Binding an archaeal exosome protein with a nanobody

The nanobody covers a surface of helices and loops, with a little strand, on an exosome protein from Candidatus Bathyarchaeota. Glutamates lie there alongside prolines, leucines and a tyrosine.

Target sequence: MSEKLPVAFIELRTLSHATENPEKVYRAFENVVTSEVLEEAEPSRQKLEGHYGNPITLLTFKTHSKPLIRKALENIFSRLSSGDRLRLLAELEGRIDGEGNFYLRLDKQAAYLGRLKLQSSDPIRVRIKLSIPAKERGRLLEACRRLIEKLAAQKPEKVEE

Starting nanobody: QVQLVETGGGLVQPGGSLRLSCAASGFDLLLALMGWARQVPGKGLEWVSRIKTDGTTEYQDSVKGRFTISRDNAKSTVYLQMNSLKPEDTAVYYCAKNARRGWIPYWLWGQGTQVTVSS

Predicted structure:
Amino acid sequence: MSEKLPVAFIELRTLSHATENPEKVYRAFENVVTSEVLEEAEPSRQKLEGHYGNPITLLTFKTHSKPLIRKALENIFSRLSSGDRLRLLAELEGRIDGEGNFYLRLDKQAAYLGRLKLQSSDPIRVRIKLSIPAKERGRLLEACRRLIEKLAAQKPEKVEE
Amino acid sequence: QVQLVETGGGLVQPGGSLRLSCAASGFDLLLALMGWARQVPGKGLEWVSRIKTDGTTEYQDSVKGRFTISRDNAKSTVYLQMNSLKPEDTAVYYCAKNARRGWIPYWLWGQGTQVTVSS
Repeated sequence: MSEKLPVAFIELRTLSHATENPEKVYRAFENVVTSEVLEEAEPSRQKLEGHYGNPITLLTFKTHSKPLIRKALENIFSRLSSGDRLRLLAELEGRIDGEGNFYLRLDKQAAYLGRLKLQSSDPIRVRIKLSIPAKERGRLLEACRRLIEKLAAQKPEKVEE
Repeated sequence: QVQLVETGGGLVQPGGSLRLSCAASGFDLLLALMGWARQVPGKGLEWVSRIKTDGTTEYQDSVKGRFTISRDNAKSTVYLQMNSLKPEDTAVYYCAKNARRGWIPYWLWGQGTQVTVSS
């Protein structure tokens, strides 16, 4: 039996600008979590109006399914570079909000090309909702550290780095 | 390649039982939304039951309480246990897997297995 992760759900989100090919954005999401996960995750599209009327679409995939969550997080943490994993660990306190969400932001273009790389600008945002009470900060930090370290030990099946 | 192969159909009397099996290959069954649909003679295709990746199940009202969907991830097999069968359950039963082509969802179907409920 698989060990239970202390994760209630994951959510992937990005803003898609009018000049972007929607299928390339979909491919970027696939590379973050795998095609198997994305096939079953709950999609959402919301049209937004950017500053000065520029069309923008908010694209979201979300799942509460424990098997999908595990597959997705294994893919993410095993495929980040060791440098980026160390960066996540060093910045962990600032990446966990007051509601028990752990955030990381991935380079959307790199993801389209099959590489997972931390990036703050125009990212794919990954929100990992922990099943730990938000005020138990020490437990939240330890759970995230364990997620990164434990799931990084999984070997990716494809995609060059 | 995804393959779905249904077995277990046949002729059964009203009130009888059958268990359908769907052998699945080319994907991890644990990560897939699976289901059963049926083609009733002279009518369109209709959903019967689904099993989600978290193990929760859904049923068409007319089969609820009589049919049970389950899966065995180790054997890569989805089952439909059909009890208290009625003549109106006569149909070709198809195993189905949820899939997606880009942003567009669709279903992959097996070849089907005939279930006939008749005296």

All structures and binding effects here are model predictions, and experiments might show something different. Numbering runs sequentially along each chain, without an antibody scheme. Target residues are marked as such; all others belong to the nanobody. Each mutant is made from the baseline, the best design so far, and its mutations are kept only if it becomes the new baseline.

1. Does G102→D/W103→R bring about stronger binding than the baseline's? Prediction: No, binding weakens greatly. In the baseline's CDR3, the G102 backbone hydrogen-bonds to target Y26, while W103 bonds to the backbone of target P22 and rests against target P22, Y26, R45, L59 and F61. The mutant cannot be placed reliably. Two new charges probably suit this largely nonpolar patch poorly.

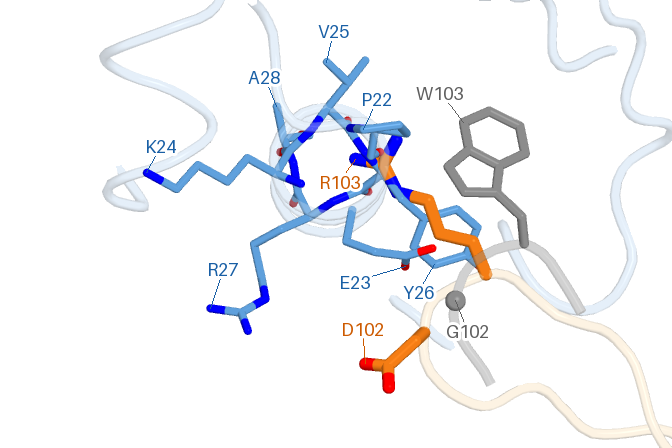
G102→D/W103→R is laid onto the baseline pose near target P22, E23 and Y26, with old side chains gray, new ones orange and target residues blue. Each close-up shows one of several predicted models, with close polar atoms joined by dashes; the text counts only contacts that most of the models share.

2. How does A32→S/R100→S stack up against the baseline on binding? Prediction: Far behind it. R100 in CDR3 lies against target Y26 and E39, whereas A32 in CDR1 only grazes target E40. No dependable pose emerges for the mutant. Losing a long, positive side chain beside a glutamate is a plausible cause, though neither mutation is tested alone.

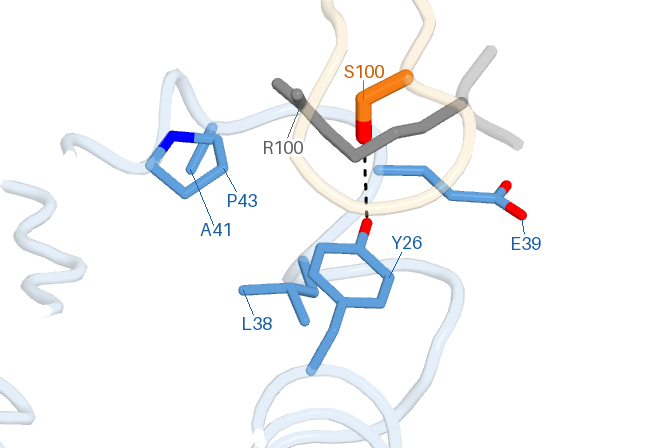
R100→S is shown with target Y26, L38, E39 and P43.

3. Does L30→V/L31→E/N98→H/W103→V enhance binding to the target? Prediction: No, it sharply reduces binding. In CDR1, L30 touches target P67, and L31 nestles among target E36, P67, L68 and K71. N98 in CDR3 hydrogen-bonds to target E40. The mutant's placement is uncertain, but an acid near target E36 and the loss of the broad tryptophan ring could both hurt.

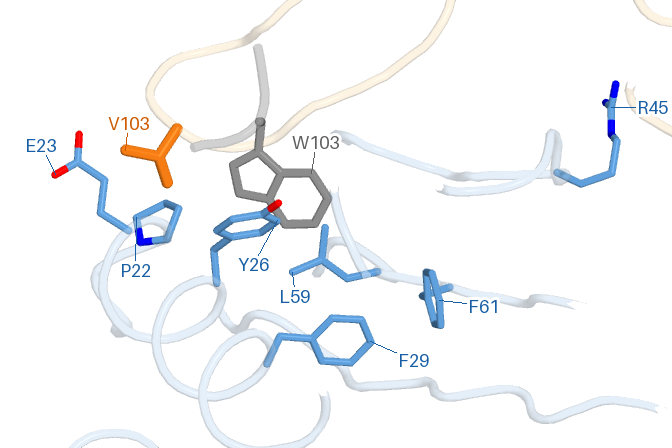
W103→V is shown with target P22, Y26, L59 and F61.

4. Does L31→M/L33→K/R100→N/W103→M give stronger binding than the baseline? Prediction: No, binding is much weaker. All four positions contact the target, with L33 in CDR1 making a backbone hydrogen bond to target E40. The mutant has no convincing pose. Flexible methionines may fit less snugly than leucine and tryptophan, and asparagine lacks arginine's reach and charge.

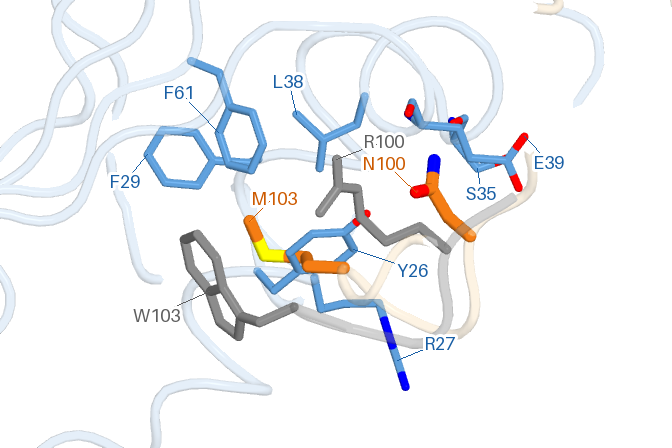
R100→N and W103→M are laid onto the baseline pose near target Y26, E39 and F61.

5. How does G102→K compare with the baseline on binding? Prediction: Far behind it. This single change, where the CDR3 backbone bonds to target Y26, leaves the complex without a trustworthy arrangement. Nearby target E23 might seem a good partner for lysine, but proximity to an opposite charge is apparently not enough.

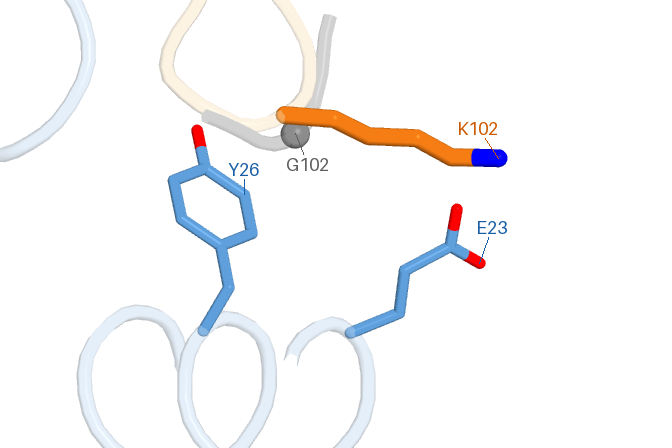
G102→K is shown with target E23 and Y26.

6. Does G102→T enhance binding? Prediction: No, it reduces binding, though less than lysine does. Again the pose is uncertain, so the fate of the bond to target Y26 is unknown. Threonine branches close to the backbone and may restrict a loop shape that glycine allows.

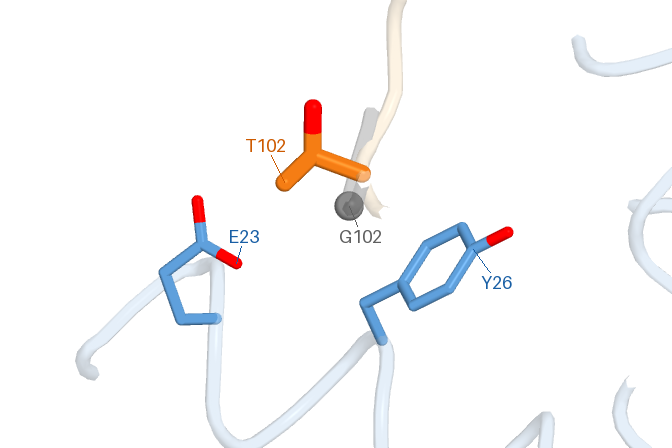
G102→T is shown with target E23 and Y26.

7. Does F27→R bring about stronger binding than the baseline's? Prediction: No, binding weakens greatly. F27 in CDR1 makes no lasting target contact, and the mutant cannot be positioned reliably, so contacts do not explain the loss. A phenylalanine here often supports CDR1 from within, a job that charged arginine would probably do poorly.

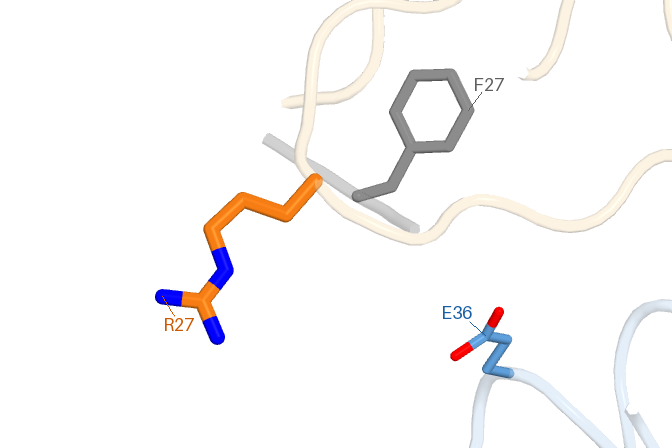
F27→R is shown with target E36.

8. How does T53→S/N98→L stack up against the baseline on binding? Prediction: Ahead of it, making this the new baseline. In CDR2, S53 keeps threonine's hydrogen bond to target S65 and its contact with target L68, and adds backbone and side-chain bonds to target E40. L98 still touches target E40 but loses asparagine's hydrogen bond. Elsewhere, L33 settles against target E40, R100 leaves target Y26 and bonds to the backbone of target L38, and W103 trades target F61 for P43. The smaller serine may let CDR2 sit closer, but the gain belongs to the pair.

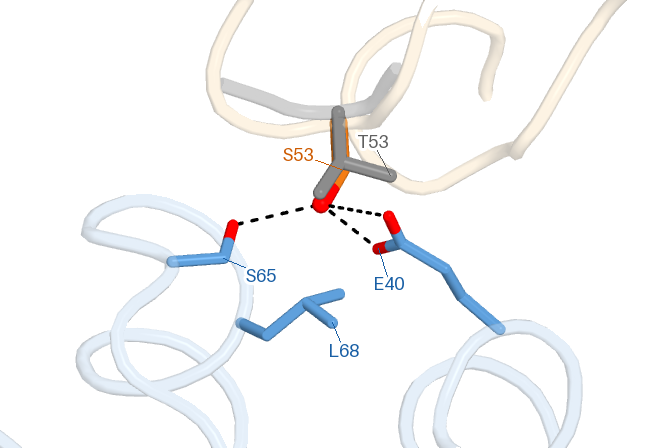
T53→S is shown with target E40, S65 and L68.

9. Does R101→T/G102→L enhance binding? Prediction: No, binding is essentially unaltered, and the baseline stays. Neither residue at CDR3 position 101 holds a steady contact. G102 now only brushes target E23 and Y26, whereas leucine lies against both and bonds to the tyrosine through its backbone. L98 loses its packing against target E40, perhaps offsetting this. Position 102 can therefore accept a larger residue, at least in this setting.

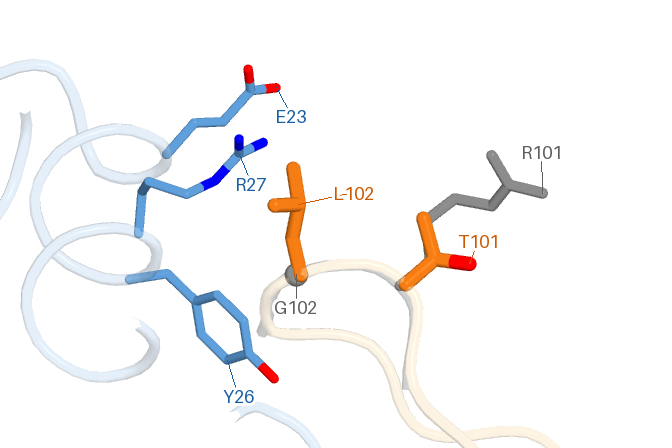
R101→T/G102→L is shown with target E23, Y26 and R27.

10. Does L30→S/T57→K/E58→D/I104→K give stronger binding than the baseline? Prediction: Yes, stronger binding results, and all four mutations are carried forward. S30 only skims target P67, where leucine made fuller contact. Positions 57 and 58 in CDR2 and 104 in CDR3 have no persistent contacts before or after. Contacts do not explain the gain, although two added lysines may complement the acidic surface from a distance.

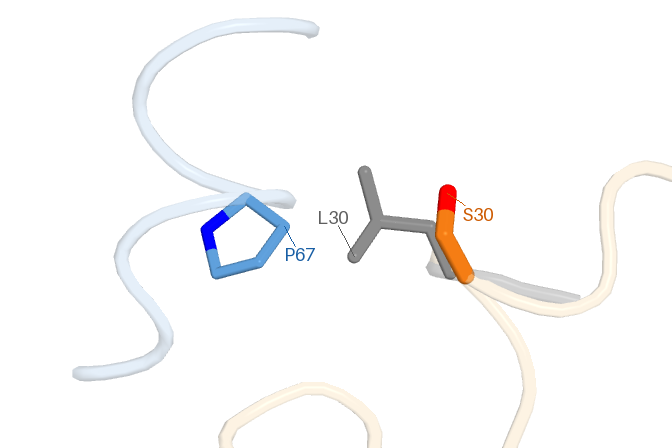
L30→S is shown with target P67.

11. How does L31→P/A99→S compare with the baseline on binding? Prediction: Far behind it. L31 sits among target E36, P67, L68 and K71, while A99 in CDR3 scarcely reaches target E39. The mutant finds no reliable pose. Proline may both shrink the nonpolar contact and distort CDR1, though the serine could contribute.

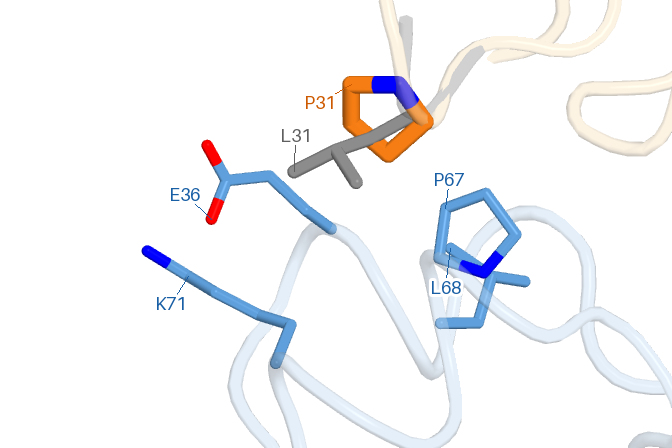
L31→P is laid onto the baseline pose near target E36, P67, L68 and K71.

12. Does L31→Q/G102→H enhance binding? Prediction: No, it reduces binding severely. A polar amide replaces the leucine beside target P67 and L68, and a ring replaces the glycine near target E23 and Y26. With no dependable structure for the mutant, either change could be responsible.

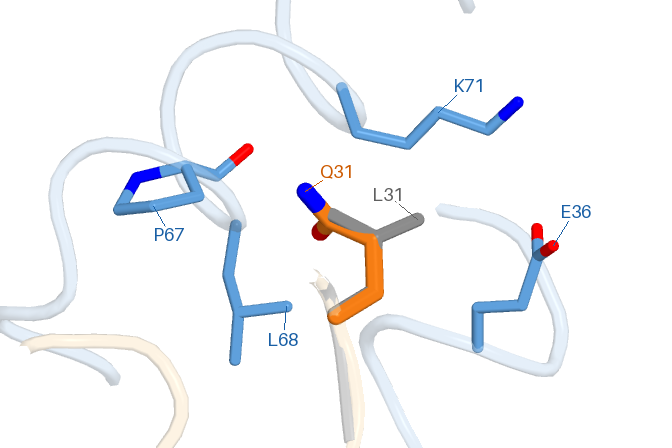
L31→Q is laid onto the baseline pose near target E36, P67, L68 and K71.

13. Does A32→S/L33→R/L98→D/G102→L bring about stronger binding than the baseline's? Prediction: No, binding is much weaker. S32 remains marginal, and R33 replaces packing against target E40 with hydrogen bonds. L102 again engages target E23 and Y26, and R100 gains a salt bridge to target E42. However, S53 loses its bonds to target E40 and its contact with target L68, while D98 brings negative charge near target E39 and E40. These costs seem to outweigh the new contacts.

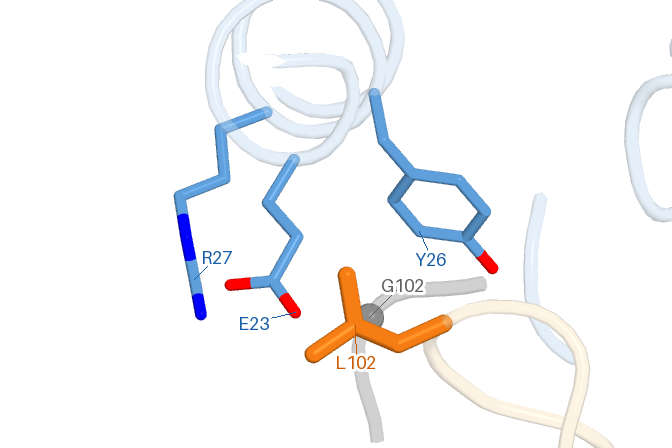
G102→L is shown with target E23, Y26 and R27.

14. How does L31→Y/S53→T/D54→T/W103→M stack up against the baseline on binding? Prediction: Far behind it. Contacts in all three loops are affected: L31 near target P67, S53 bonded to target E40, D54 against target S65, and W103 in its nonpolar patch. The mutant's placement is unresolved. Crowding at 31 and losing the ring at 103 are plausible contributors.

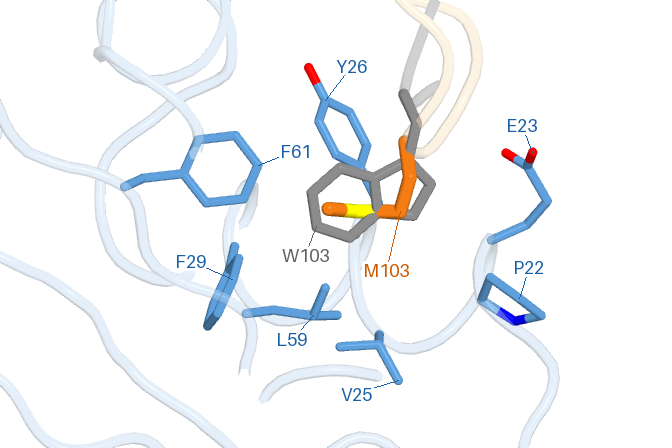
W103→M is shown with target P22, V25, Y26, L59 and F61.

15. Does L98→K enhance binding? Prediction: Yes, it enhances binding, and the mutation is kept. Leucine only brushes target E39 and E40, whereas lysine forms a salt bridge with target E42. R100 gives up a hydrogen bond to the backbone of target E39, but the new charge pair appears to more than compensate.

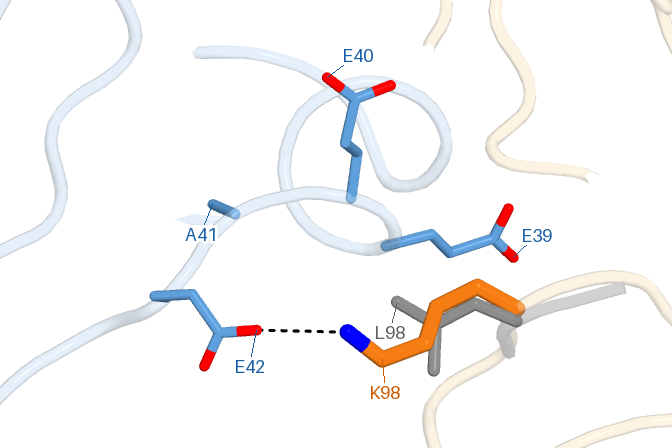
L98→K is shown with target E39, E40, A41 and E42.

The best design in the series is mutant 15, which differs from the start by L30→S/T53→S/T57→K/E58→D/N98→K/I104→K. It is predicted to bind far better than the start, with moderate confidence in the modelled interface.

Final nanobody: QVQLVETGGGLVQPGGSLRLSCAASGFDLSLALMGWARQVPGKGLEWVSRIKSDGTKDYQDSVKGRFTISRDNAKSTVYLQMNSLKPEDTAVYYCAKKARRGWKPYWLWGQGTQVTVSS

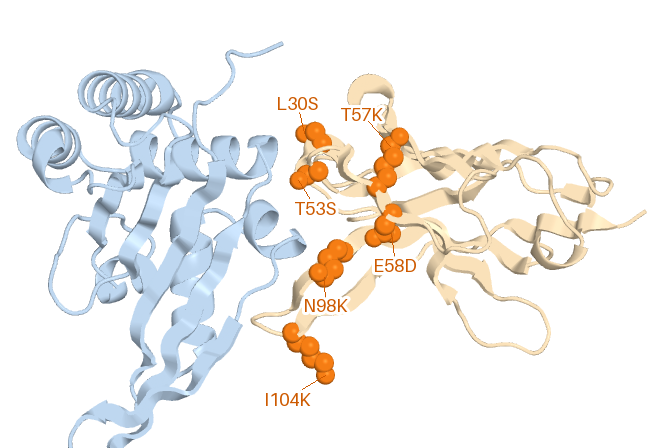
The final complex shows the target in pale blue and the nanobody in pale orange, with side chains that differ from the start as orange spheres.

For this target, the predictions favor two nonpolar anchors: leucine at 31 against target P67 and L68, and tryptophan at 103 against target P22, V25, Y26 and L59. Every mutant replacing either fares much worse, although each also carries other changes. Along the acidic stretch, the predictions favor long, positive side chains, with K97 pairing with target E39, K98 pairing with target E42, and R100 lying against target E39 and P43. A small hydroxyl side chain at 53 bonds to target E40 and S65, with L33, K52 and D54 packing against the same two residues.

The predictions argue against arginine at 27 and lysine or threonine at 102, where glycine serves well and leucine is tolerated in one combination. More tentatively, they disfavor acids facing the target's glutamates, and new contacts made at the expense of those around S53.